Client: The target is chemotaxis protein CheW from Chloroflexota.

Target sequence: MERQVVVFELANEQYGVDISTVEGIIKLQTITRMPQAPAYVEGVTNLRGNVVPVIDLRTRFDLPKVEPTHDTRIVVAYMDHSKVGMVVDAVSQVLVVPEDAIEPPPPMVTTINSAFITGIAKLQNQLVILLDLGEVLSIQERKELQAIA

Starting binder: MITLTLTADEFFDFVKENAAYVKIGGVKIDEDDEELVMKLAYSLYPGAKDTGIIDLEIIGEEYEFIILN

The predicted pose of the binder on its target:
Amino acid sequence: MERQVVVFELANEQYGVDISTVEGIIKLQTITRMPQAPAYVEGVTNLRGNVVPVIDLRTRFDLPKVEPTHDTRIVVAYMDHSKVGMVVDAVSQVLVVPEDAIEPPPPMVTTINSAFITGIAKLQNQLVILLDLGEVLSIQERKELQAIA
Amino acid sequence: MITLTLTADEFFDFVKENAAYVKIGGVKIDEDDEELVMKLAYSLYPGAKDTGIIDLEIIGEEYEFIILN
């Protein structure tokens, strides 16, 4: 069995999400800051006429902030049937991953801040950290995003 | 269903005139993000890198990237 994952980069690490959970990928564009939004929320943006909340994955993963580059993208994904944008450093490829190339995450990775990591794909001297987008935000955090949008 | 066989340049010219986005593997990408479209297309359809040929399937008002060879 094989899975297709969209590979994106944060802080020089490669992450992958199931392609079926990705609605689209757009260039970085104006994000409107929302008053009283949680710290991990960048704001909202216009996606083809729809208002979509945007989160900062570096902030969510407690990574250092950087200035956007030409490669910066917003990955739009489904979370509980709602669309949420995620700012990433770059999108690099779609990777076809055999299930036997996926290893469970090491025990130290399964802290509260890393509960959304489902596995590590090892292919051709690269490691891709596999994410469950449904677990990136808690149930309460997803409710907070729905209230903003 | 209409299938067109285009070079990369012809593909982007066609899409710019007719569509707001392209789908690659079900993922919507804006038509003017040529670098990302080709990056994902070549990773999902590696044979296209060798031929330089893009087959486009038009489904309603959406354009889906399909490579035939």

Consultant: All structures and effects on binding discussed here are computed predictions, not measurements.

Client: What happens with Y21->D, K28->I and S43->I in the binder?

Consultant: The variant scores far below the starting design, with no reliable pose. Binder K28 pairs its backbone with target E23 and I25 and forms a salt bridge to E23, which isoleucine cannot make. Binder S43 hydrogen-bonds to target V94's backbone, while Y21 only grazes target R48. Losing the polar side chains at 28 and 43 may matter most.

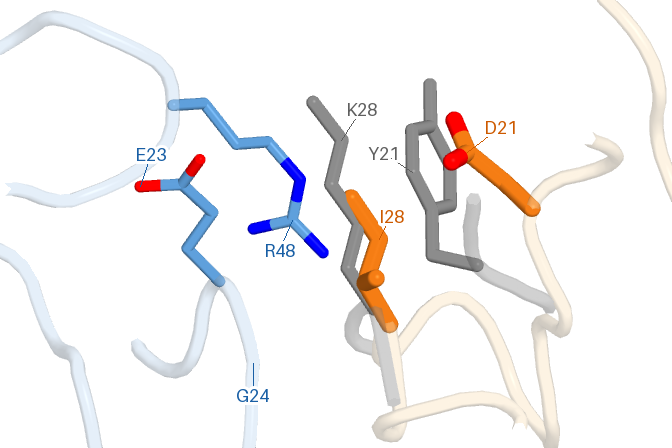
Binder edits K28->I and Y21->D near target E23, G24 and R48, with old side chains gray, new ones orange and target residues blue. Here and below, any dashes link polar atoms that lie close in one sampled model; some don't hold up in repeat predictions, and the text doesn't count them.

Client: And D33->W with S43->Y?

Consultant: This also scores far below the start, and its placement is uncertain. Tryptophan cannot keep binder D33's salt bridge to target R73, and tyrosine may crowd the spot where serine meets target Q93 and V94.

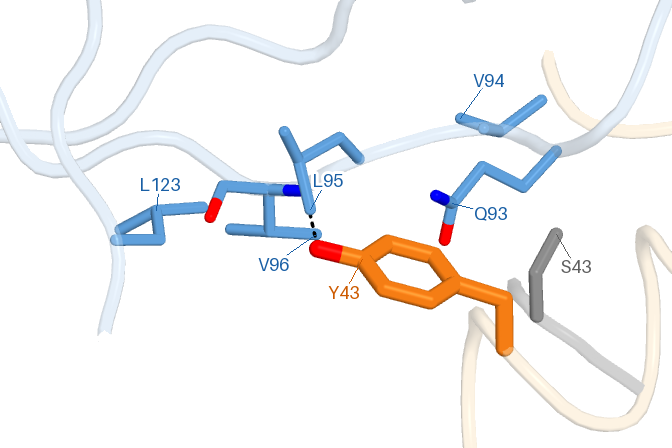
Binder S43->Y beside target Q93, V94 and L95.

Client: How about Y21->A, I24->L and L40->N?

Consultant: They score far below the start, without a credible pose. Binder Y21 and I24 hardly reach the target, but L40, in the second helix, rests on target Q93 and V94. Polar asparagine there is the likeliest culprit, though it is not isolated.

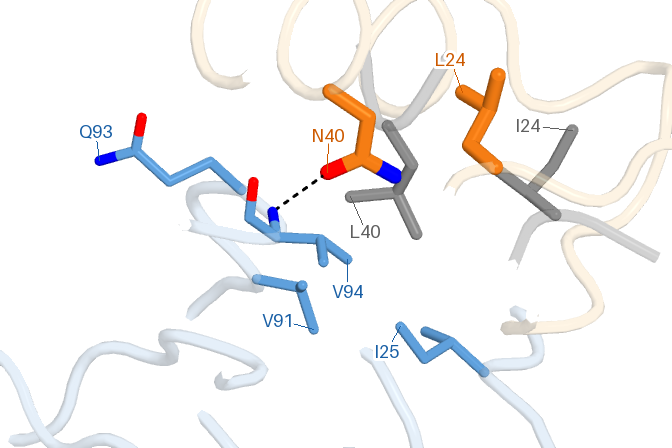
Binder L40->N and I24->L near target I25, V91, Q93 and V94.

Client: What do K28->Y, L36->P and L44->Q do?

Consultant: The variant lands far below the start, with no dependable complex. Besides removing the lysine's charge, it replaces two helix leucines: binder L36 against target I25 and V91, and L44 against target Q4 and V94. Proline could also distort the helix.

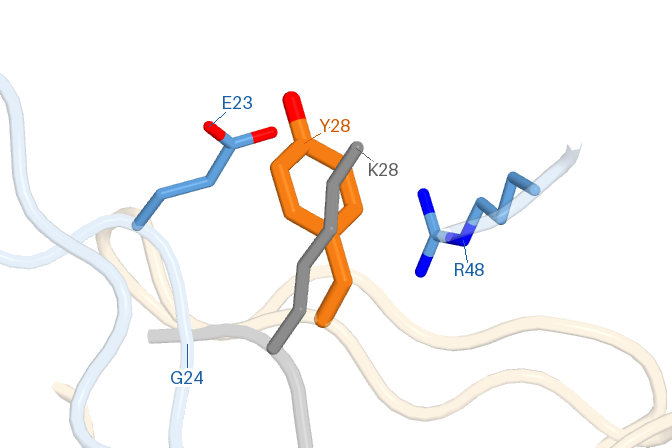
Binder K28->Y near target E23, G24 and R48.

Client: What about D33->Q, K39->W and L40->M?

Consultant: That scores below the start, though it still docks. Binder Q33 trades the salt bridge for hydrogen bonds to target R73 and I25's backbone. W39 stays against target S92 but loses lysine's hydrogen bond to target V91's backbone, and M40 keeps target V94 but loses Q93. A new salt bridge from binder D32 to target K27 apparently does not compensate, and binder D30 loses its bridge to target R48.

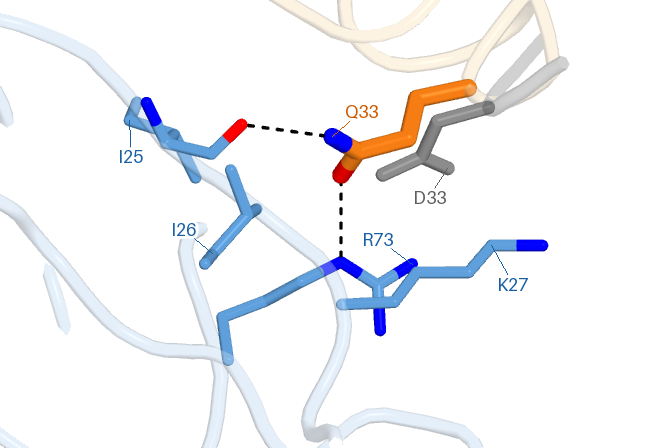
Binder D33->Q among target I25, I26, K27 and R73.

Client: And G25->V, D33->E and K39->W?

Consultant: These score far below the start, leaving the pose unresolved. The previous variant docks with W39, so suspicion falls on the other two. The binder's loop may need glycine's flexibility at 25, and glutamate may be too long to meet target R73 as aspartate does.

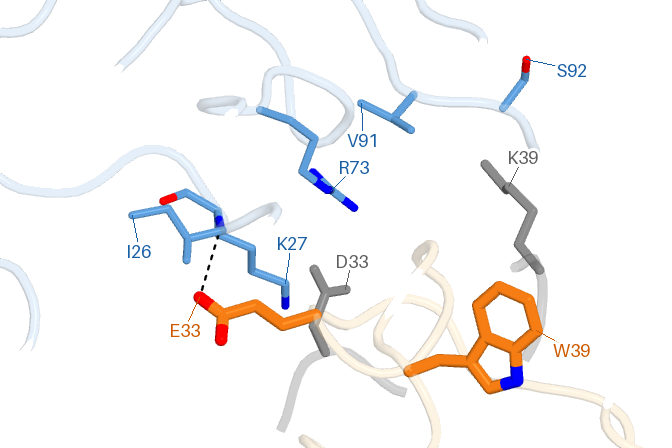
Binder D33->E and K39->W near target K27, R73, V91 and S92.

Client: What comes of G47->Q and E64->R?

Consultant: The variant scores about level with the start, which remains the current lead. Neither binder position makes lasting contact with the target, before or after.

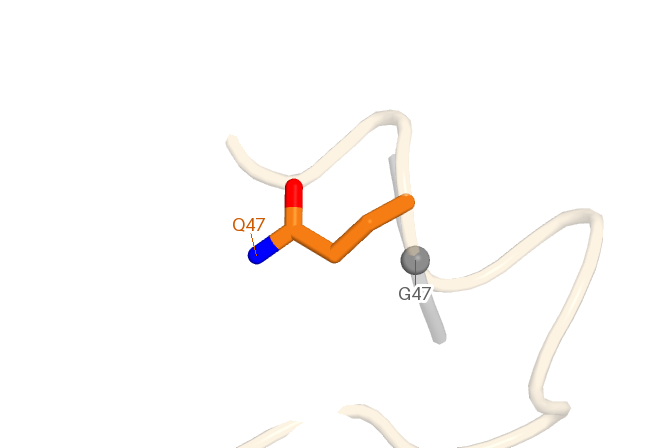
Binder G47->Q, with no target residue close enough to draw.

Client: How do M38->I, K39->R and D55->F fare?

Consultant: They score above the start, and all three carry forward as the current lead. Like lysine, binder R39 hydrogen-bonds to target V91's backbone and lies against S92. Binder positions 38 and 55 stay off the interface, so the contacts do not explain the gain.

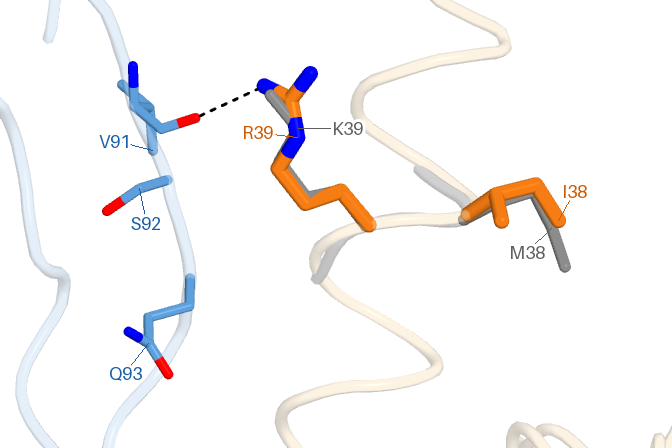
Binder K39->R and M38->I near target V91, S92 and Q93.

Client: What about G47->Q with L68->N?

Consultant: The pair scores below the current lead. Neither binder position touches the target steadily, so contacts offer no explanation. G47->Q appeared earlier in a level variant, which tentatively points to L68->N, perhaps through the binder's own fold.

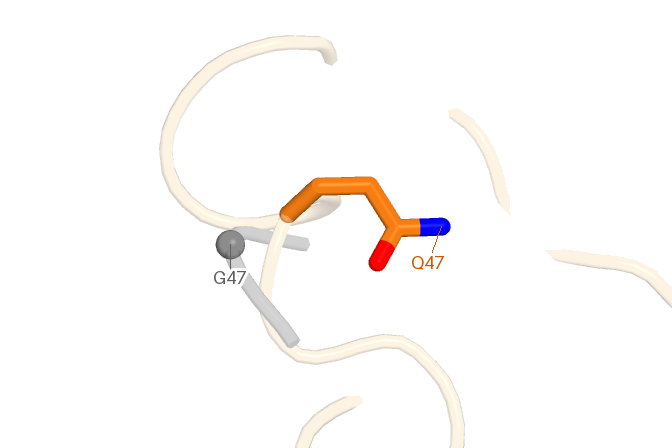
Binder G47->Q, with no target residue within drawing range.

Client: And D33->N, L36->Y and R39->E?

Consultant: Far below the current lead is where this one scores, with no trustworthy pose. Asparagine drops the charge facing target R73, tyrosine adds bulk against target I25 and V91, and glutamate cannot donate arginine's hydrogen bond to V91's backbone. Any of these could contribute.

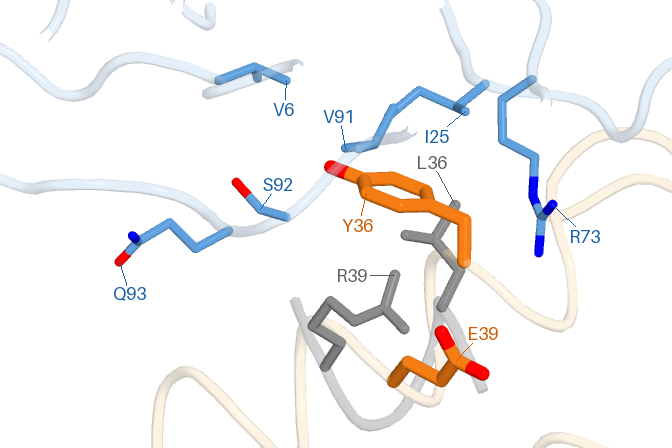
Binder L36->Y and R39->E, overlaid on the earlier design's pose, near target I25, V91 and S92.

Client: What happens with G26->H, V27->I and E35->Y?

Consultant: The variant scores far below the current lead and has no convincing pose. Binder V27, in the third strand, nestles among target I19, V22, G24 and I25, where even one extra carbon may not fit. Histidine could also strain the binder's loop at 26. Removing binder E35's charge near target D71 looks helpful, but brings no rescue.

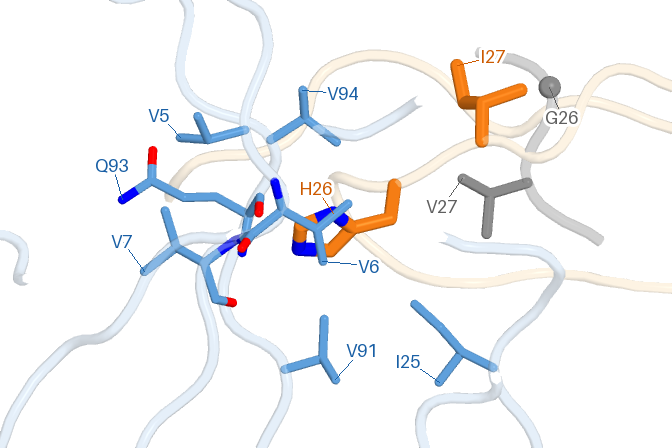
Binder V27->I and G26->H, overlaid on the earlier design's pose, with target V6, I25 and V94.

Client: How about I29->F and P46->E?

Consultant: This scores above the current lead and replaces it, keeping both edits. Binder I29 only brushes target I25, whereas the larger F29 presses against it. Binder D30 gives up its salt bridge to target R48 and meets target I26 and K27's backbone, while D32 gains a backbone hydrogen bond to K27. Binder Y21 also leaves R48. Better packing plausibly helps, although E46, off the interface, may share the credit.

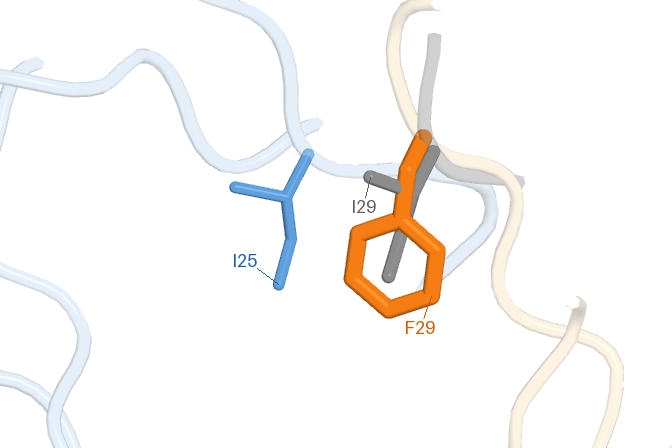
Binder I29->F beside target I25.

Client: And Y21->D with I67->V?

Consultant: The score is essentially unchanged, so the current lead stays. Neither binder position now holds a target contact. This hints that Y21->D was not the first variant's main problem, though the background differs.

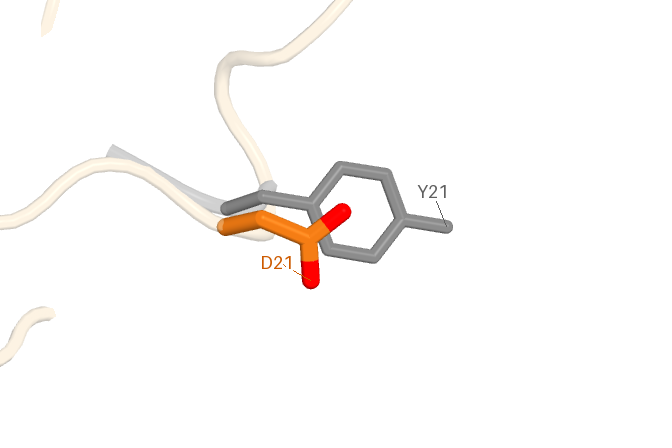
Binder Y21->D, with no target residue near enough to show.

Client: What do V27->E, K28->I and D32->N do?

Consultant: They score far below the current lead, and no pose is predicted reliably. Glutamate puts a charge into binder V27's largely nonpolar site. The other edits remove the charges behind two salt bridges, binder K28 to target E23 and binder D32 to target K27.

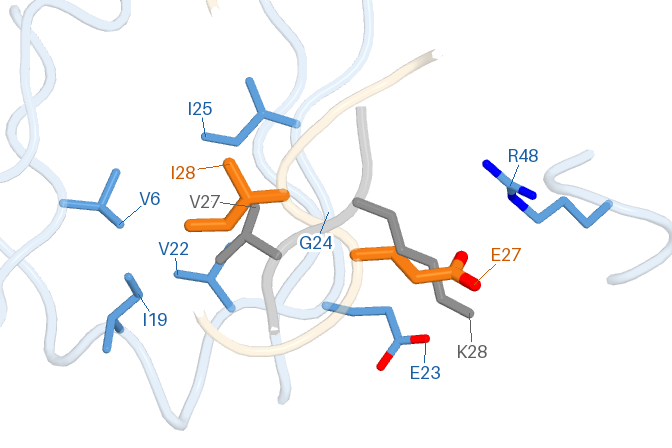
Binder V27->E and K28->I among target I19, V22, E23, G24 and I25.

Client: What about F29->L, D30->A and L44->F?

Consultant: The variant falls far below the current lead. Binder L29 still touches target I25, and F44 still touches target V94, but A30 loses aspartate's contacts with target I26 and K27. Binder V27 also slips off target G24 and I25, and K28 loses its backbone bond to target E23. The strand pairing seems to loosen, though no single edit can be blamed.

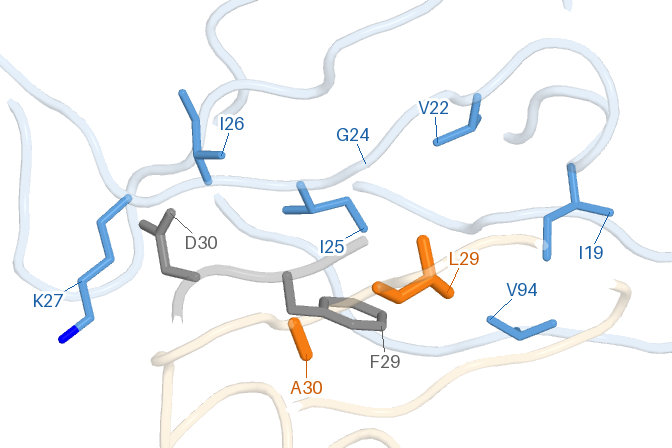
Binder F29->L and D30->A near target G24, I25, I26 and K27.

Client: And E35->Q with L36->Y?

Consultant: These score far below the current lead, with the pose in doubt. Glutamine removes the repulsion with target D71 but could alter binder E35's hydrogen bond to target H70. Both variants containing L36->Y lack a reliable pose, suggesting tyrosine fits poorly against target I25 and V91.

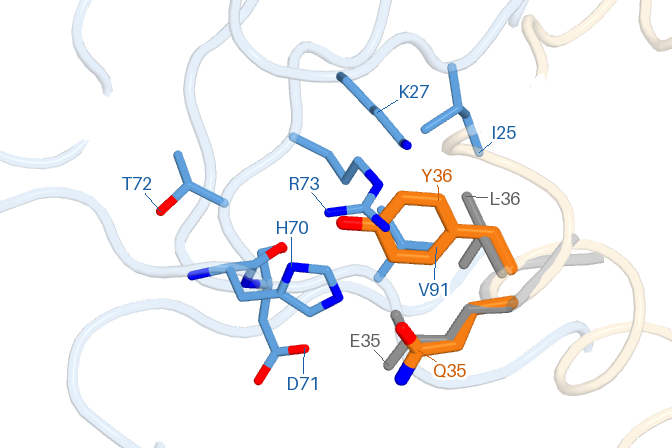
Binder L36->Y and E35->Q, overlaid on the earlier design's pose, near target I25, H70, D71 and V91.

Client: Which design is best overall?

Consultant: The one carrying I29->F, M38->I, K39->R, P46->E and D55->F. It scores far above the start, with a confidently predicted interface.

Final binder: MITLTLTADEFFDFVKENAAYVKIGGVKFDEDDEELVIRLAYSLYEGAKDTGIIFLEIIGEEYEFIILN

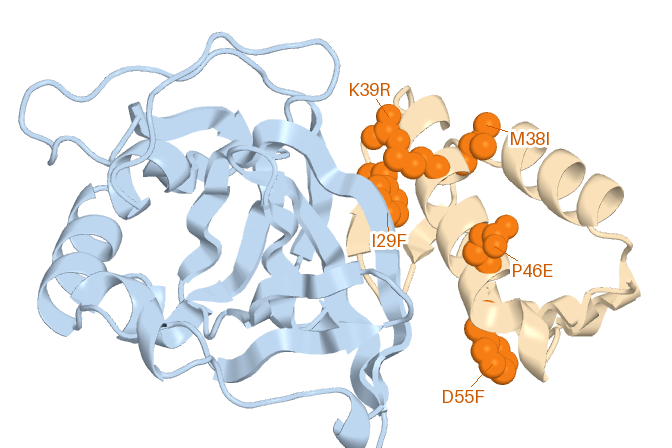
The whole final complex, with the target pale blue, the binder pale orange and side chains differing from the start as orange spheres.

Client: What does this target want from a binder?

Consultant: The predictions favor a strand paired with target E23 to I25, and a helix covering target V91 to V94. In the binder's strand, they favor compact V27, positive K28 facing target E23, and a large nonpolar F29 on target I25. The following loop suits aspartates: D30 at target I26 and K27's backbone, D32 at K27, and D33 at R73.

The binder's helix does best with leucines at 36, 40 and 44 and a small, polar S43 bonding to target V94's backbone. Position 39 suits a long, positive donor for target V91's backbone, and in the final model R39 also forms a salt bridge with target D71.

The predictions discourage bulk at binder positions 27, 36 and 43, polar replacements for the helix leucines, loss of the salt bridges, and substitutions at glycines 25 and 26. Because every variant combines edits, these preferences for individual positions remain inferences.